Side-chain replacements in a nanobody against a streptococcal DUF2187 protein

The target is a DUF2187 domain-containing protein from Streptococcus, or one domain of it: MNLTIKAGDYVKVLRNGEFHNIVQVKRIYGSVIETTHGIYNADTLASRINKTCIISGVVTWEDFHG

The starting binder is a nanobody: QVQLVESGGGMVQPGGSLRLSCAASGFTGKPLGSSWVRRAPGKGPEWVSTISYDGSNIYYADSVKGRFTISRDNAKNTLYLQMNSLKPEDTALYYCARMEYDEEEATVHIYWGQGTQVTVSS

Predicted structure:
Amino acid sequence: MNLTIKAGDYVKVLRNGEFHNIVQVKRIYGSVIETTHGIYNADTLASRINKTCIISGVVTWEDFHG
Amino acid sequence: QVQLVESGGGMVQPGGSLRLSCAASGFTGKPLGSSWVRRAPGKGPEWVSTISYDGSNIYYADSVKGRFTISRDNAKNTLYLQMNSLKPEDTALYYCARMEYDEEEATVHIYWGQGTQVTVSS
């Protein structure tokens, strides 16, 4: 199953492996993902400032709930 | 088309070791980092480890830190997970994930394999 992350998307952030918040992607350029609450590195999906905060593959992991 | 094929799973006793591999082919975007994610019976997906494309940034879930080692060989387009000191709790279907950047669409793509089963039991 394949997913994309693009401007406008809402993504789930884990902190230390546990749910932390949901942020909206503002724009992506190269490996930089700018969000409403921080900048993430697309290479690792980790926050630049707090490496314990990681974008989960949020759509895949949660979008099957009906 | 991007394809990811995991291998190296199997049955092992507690305390044993396994090495998982994930071979990538057919990718067309700018390669980014890769991850291992596992799904235990009756549970949701659990992130295990992530490595950046150049290998300079490596992260582990607390539950595997010190026991698992992620690595990659970019010449072979292959991702590895060395699992030592295995516990029954590590029993799961292990998936690799690969990120790529599509510069034309300004989009990050995440690709997943079919998974390889790891079973730790006496």

Residues are numbered sequentially along each chain, not by an antibody scheme. All structures and binding changes here are computed, with no confirmation by measurement.

The binder's third loop, CDR3, pairs backbone to backbone with the target's first strand at Leu3 and Ile5. CDR1 and CDR2 gather around target Asp43 and Thr44, while the binder's framework covers target Ile54 and Trp61. Each candidate is made from, and compared with, the best design so far, called the reference.

The first candidate carries L32N, replacing a CDR1 leucine that rests on target Ala42 and Asp43. The predicted result is a gain in binding, and it becomes the reference. Asn32 has no steady partner, but binder Trp47 and Asp62 now reach target Gly17 and Asn16. A polar side chain may suit the neighborhood of a charged aspartate better than leucine does.

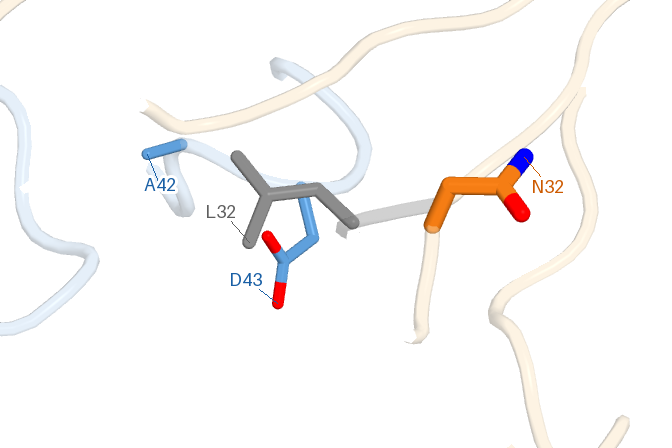
L32N beside target Ala42 and Asp43, with the old side chain gray, the new one orange and target residues blue. Dashes in these pictures mark polar contacts in a single prediction; only those that persist from model to model count as bonds in the text.

V108W replaces a CDR3 valine that pairs with the backbone of target Ile5 and touches Ile33 and Ala42. The variant shows reduced predicted binding and is set aside. It cannot be placed reliably on the target; the indole may be too bulky for this hydrophobic patch.

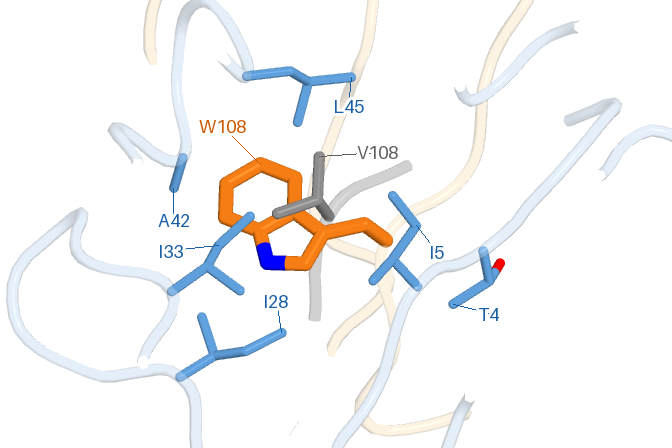
V108W laid onto the reference pose, near target Ile5, Ile28, Ile33 and Ala42.

Y111D puts an acid in place of a CDR3 tyrosine lying against target Met1. Modelled binding is on par with the reference, which stays. Asp111 only grazes target Met1 and Asn2, suggesting that the ring contributes little.

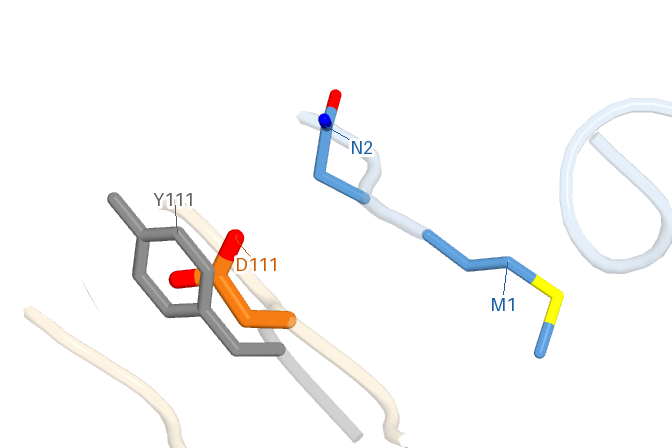
Y111D beside target Met1 and Asn2.

A106G and H109T come together in CDR3. Ala106 skims target Ile5, Lys6 and Ile28, while His109 touches target Met1 and hydrogen-bonds to Thr4. The candidate is predicted to bind better, and both replacements are kept. Thr109 retains the hydrogen bond and leans on target Asn2, while Gly106 stays peripheral. Threonine's preference for strands or glycine's flexibility could be responsible.

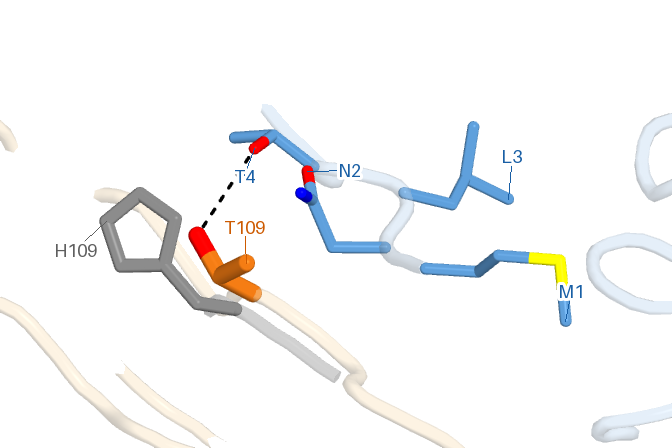
H109T beside target Met1, Asn2, Leu3 and Thr4.

Next come N32F, S52M, I110T and Y111S. Binder Asn32 and Ser52 lie at the fringe of target Asp43, Ile110 pairs with the backbone of target Leu3, and Tyr111 touches target Asn2. The model suggests that the set greatly hinders recognition, so it is dropped. No reliable arrangement emerges, and no single replacement can be blamed.

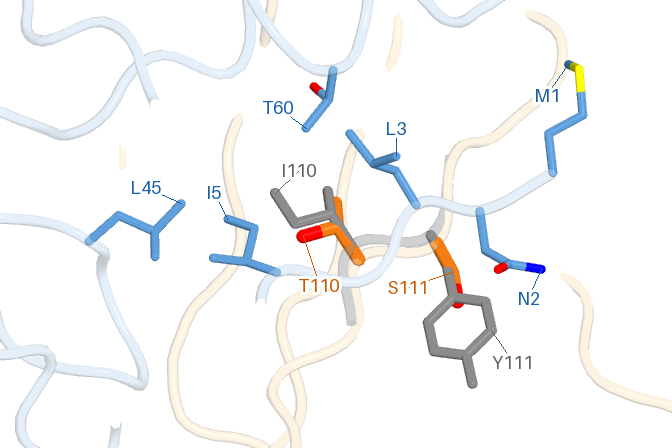
I110T and Y111S laid onto the reference pose, near target Met1, Asn2 and Leu3.

I110M alone changes the CDR3 residue paired with target Leu3. Predicted affinity falls sharply, and isoleucine stays. Met110 keeps the backbone bond and reaches target Gly57 and Val58, but binder Pro45 and Tyr95 lose contact with target Trp61 and Phe64. The longer, unbranched chain may push the framework away from the target's helix.

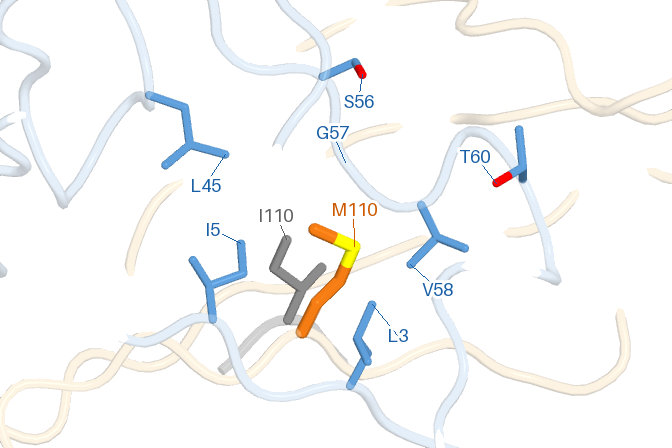
I110M among target Leu3, Ile5, Gly57 and Val58.

T50Q lengthens a CDR2 residue seated against target Thr44 and Ile54. The computed result is a large loss of binding, and the reference stands. The complex is too uncertain to read, though glutamine may simply not fit where threonine does.

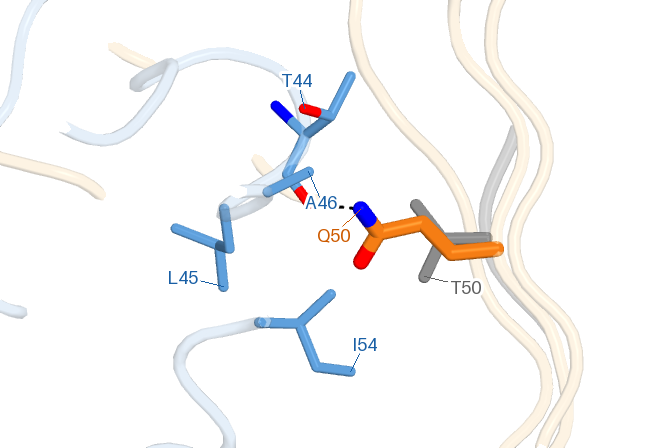
T50Q near target Thr44, Ala46 and Ile54.

T109N replaces the threonine that touches target Asn2 and hydrogen-bonds to Thr4. The variant shows reduced binding in the prediction and is not kept. Asn109 preserves the hydrogen bond but loses the packing, and contacts gained nearby do not compensate. Threonine's branched shape seems to matter alongside its hydroxyl.

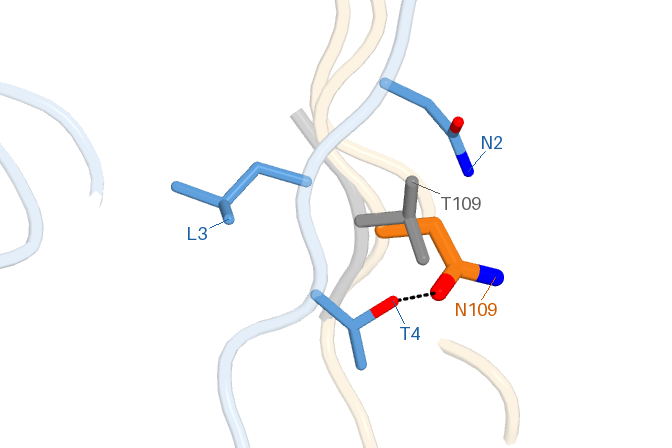
T109N beside target Asn2, Leu3 and Thr4.

Y59F, Y101T, G106L and Y111R are combined. Binder Tyr101 lies on target Ile28, Ser31 and Ala42 and hydrogen-bonds to the backbone of Gly30 and Ser31. Tyr59 touches target Ala46, Tyr111 touches target Asn2, and Gly106 is marginal. Modelled binding is much weaker than that of the reference, which stays. Phe59 and Arg111 still meet the target, but Thr101 hardly reaches it, making the lost tyrosine at 101 a likely, though unproven, cause.

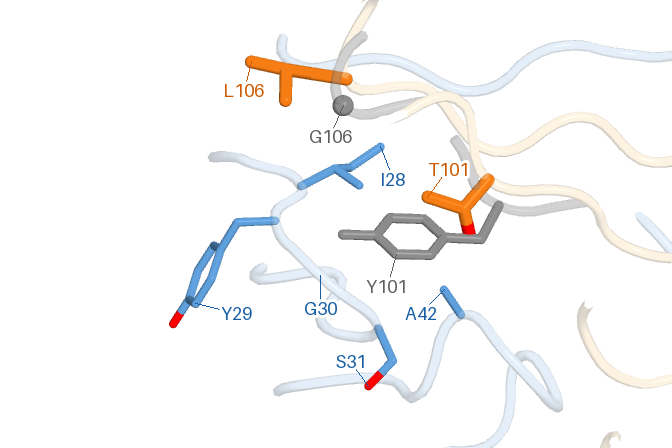
Y101T and G106L near target Ile28, Gly30, Ser31 and Ala42.

Y53G removes a CDR2 ring that only brushes target Asp43. With glycine in place the nanobody is expected to bind better, and this becomes the reference. The Gly53 backbone hydrogen-bonds to that aspartate, restoring a bond seen in the starting design, and binder Tyr59 regains target Thr44. Glycine probably lets the loop settle more easily against the acid.

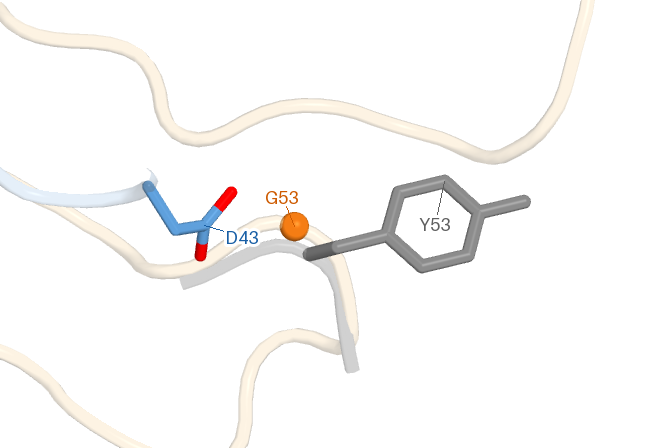
Y53G beside target Asp43.

T50R brings a long, charged side chain to the threonine's seat on target Thr44 and Ile54. The model suggests that this severely hinders recognition, and it is discarded. Arg50 hydrogen-bonds to the backbone of target Lys51, but binder Tyr59 loses target Thr44 and Ala46, and binder Asp62 loses target Asn16. The new bond apparently cannot pay for the disturbed neighbors.

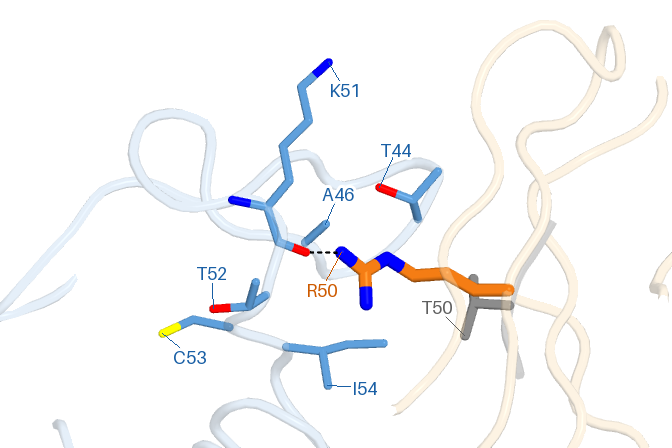
T50R among target Thr44, Ala46, Lys51 and Ile54.

G33A, S52N, Y101H and Y111W follow. Binder Gly33 bonds through its backbone to target Asp43, with Ser52 loosely nearby; Tyr101 holds the target loop at Gly30, and Tyr111 meets target Asn2. Computed affinity drops steeply, and none is kept. Without a dependable structure, contacts cannot say which replacement matters.

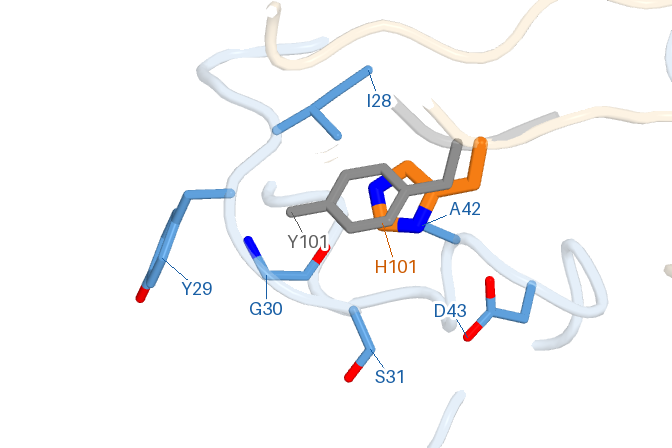
Y101H near target Ile28, Gly30, Ser31 and Ala42.

N32L and G53Y restore two starting residues near target Asp43, alongside V108A and T109P. Val108 sits on target Ile28, Ile33 and Ala42, and Thr109 on target Asn2 and Thr4. The predicted result is a large loss of binding, leaving the reference unchanged. The binder's placement is uncertain. The reversions undo earlier gains, alanine offers less packing and proline could distort the paired strand, so any may contribute.

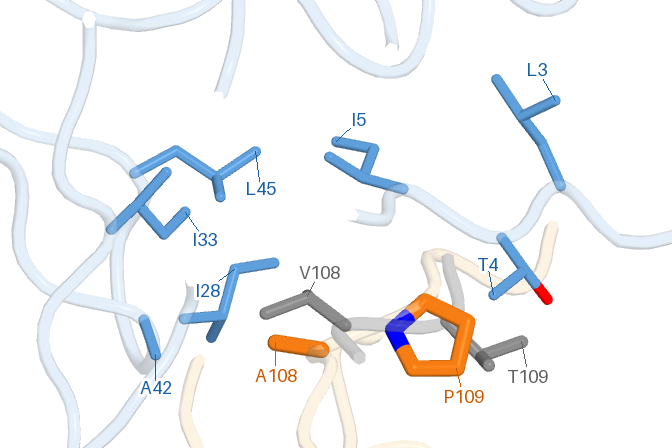
V108A and T109P laid onto the reference pose, near target Thr4, Ile5, Ile28 and Ile33.

V108L adds just one carbon to the valine nestled against target Ile28, Ile33 and Ala42. The variant shows greatly reduced predicted binding, so valine stays. Leu108 keeps its backbone bond but rests on target Ile5 instead of that patch, and binder Tyr101 loses its bond to target Ser31. Together with the tryptophan result, this suggests a pocket with little spare room.

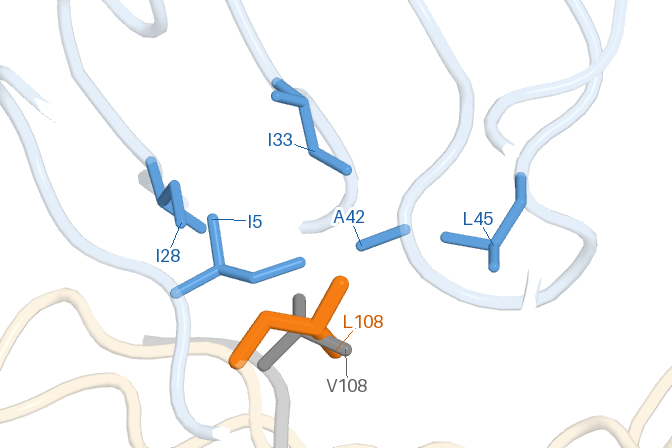
V108L among target Ile5, Ile28, Ile33 and Ala42.

T107Y enlarges a CDR3 threonine lying on target Thr4. Modelled binding is far weaker, and the reference holds. Tyr107 also reaches target Lys6, but binder Val108 loses target Ile33 and binder Thr109 loses its bond to target Thr4. The ring may shift the neighboring strand out of position.

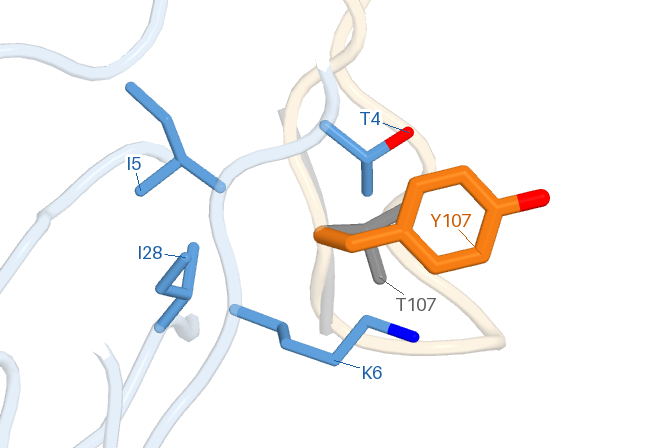
T107Y beside target Thr4, Ile5, Lys6 and Ile28.

N32S, S56G, N57D and E100H span all three binder loops. Asn32 grazes target Asp43, and the others have no lasting target contact. The candidate is predicted to bind better, and all four are carried forward. The contacts are essentially unchanged and do not explain the gain.

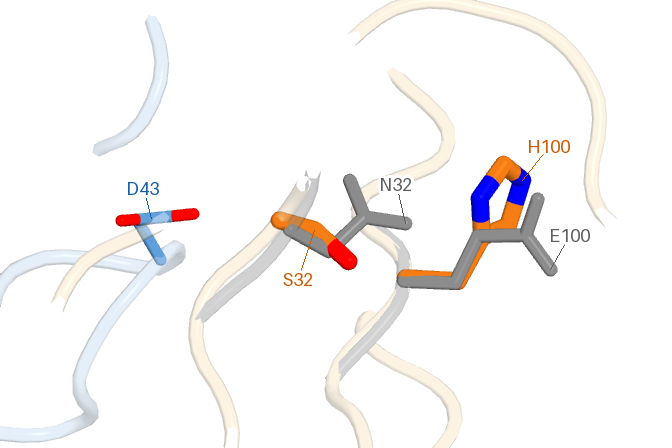
N32S and E100H with target Asp43.

Y101G and G106R change the tyrosine gripping target Ile28, Gly30, Ser31 and Ala42 and the glycine near target Lys6. The model suggests that the pair strongly hinders recognition, and it is dropped. Gly101 makes no steady contact, Arg106 stays peripheral, and binder Trp47 and Thr50 lose target Leu14 and Ile54. The missing tyrosine is again the likelier cause, though it is not isolated.

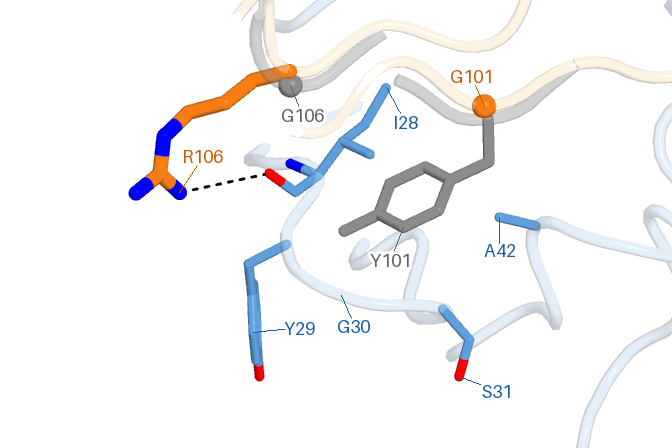
Y101G and G106R near target Ile28, Gly30, Ser31 and Ala42.

S32T, T50S, T107R and Y111W arrive together. Ser32 skims target Asp43, Thr50 sits on target Thr44 and Ile54, and Thr107 and Tyr111 touch target Thr4 and Asn2. Predicted affinity falls a long way, and the reference stays. No trustworthy complex is available to explain it, although positions 50 and 107 have each been sensitive on their own.

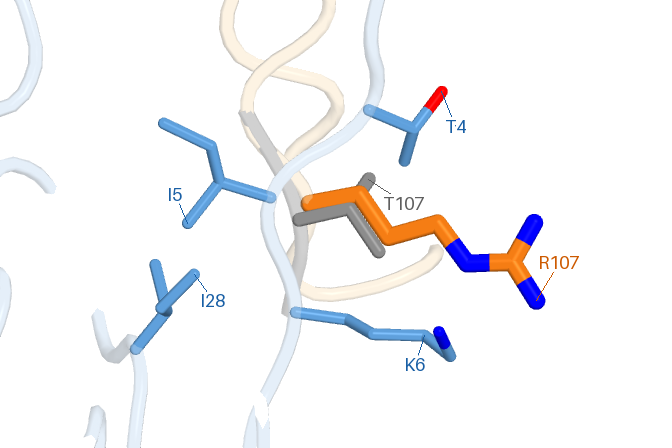
T107R beside target Thr4, Ile5, Lys6 and Ile28.

I110T, now alone, replaces the isoleucine that pairs with target Leu3 and touches Gly57. The computed result is a large loss of binding, and isoleucine is retained. The backbone bond survives, but the Gly57 contact goes, and binder Pro45, Thr50 and Trp112 lose target Val58, Ile54 and Leu3, respectively. As with methionine, the changes spread, suggesting that isoleucine's shape supports the surrounding packing.

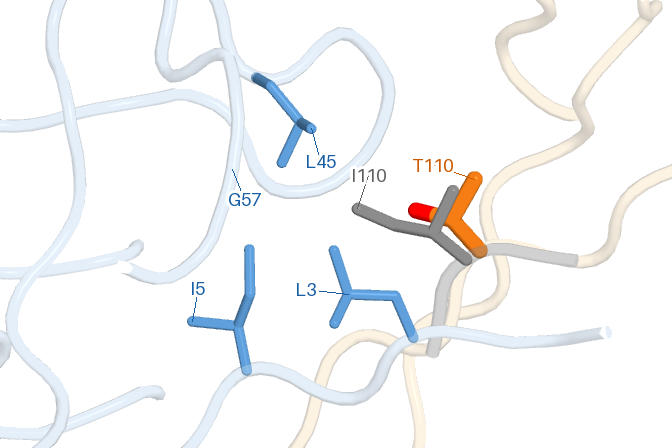
I110T among target Leu3, Ile5, Leu45 and Gly57.

The best design overall differs from the start by L32S, Y53G, S56G, N57D, E100H, A106G and H109T. It is predicted to bind far better than the start, with a confidently modelled interface.

Its sequence is: QVQLVESGGGMVQPGGSLRLSCAASGFTGKPSGSSWVRRAPGKGPEWVSTISGDGGDIYYADSVKGRFTISRDNAKNTLYLQMNSLKPEDTALYYCARMHYDEEEGTVTIYWGQGTQVTVSS

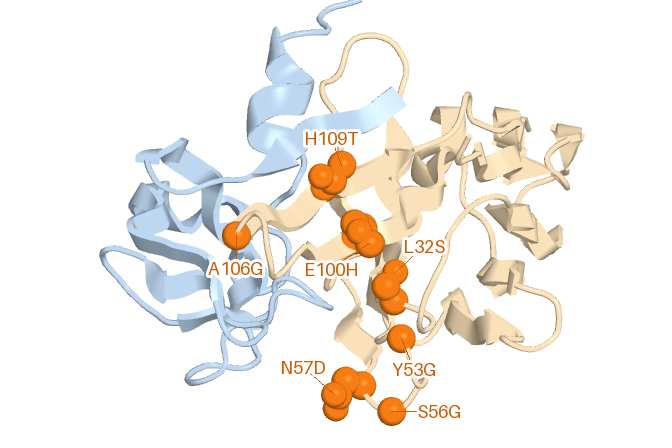
The final complex, with the target pale blue, the binder pale orange and side chains that differ from the start as orange spheres.

The predictions favor a binder whose CDR3 runs along the target's first strand, with binder Val108, Ile110 and Trp112 bonding to the backbones of target Ile5, Leu3 and Met1. Side chains branched close to the backbone do best here: threonine at 107 and 109, valine in the hydrophobic pocket at 108, and isoleucine at 110. Binder position 111 tolerates aspartate. Tyrosine at 101 appears valuable for holding the target loop at Gly30 and Ser31, although it is only ever replaced alongside other residues.

Around target Asp43, the predictions favor backbone hydrogen bonds from binder glycines 33 and 53, with a small polar residue at 32. Binder Thr50 suits the space at target Thr44 and Ile54, while binder Val37, Trp47, Tyr59, Met99 and Trp112 supply broad hydrophobic packing. They disfavor larger side chains at binder positions 50, 107 and 108, and a longer or more polar one at 110, even when the replacement makes a new contact of its own.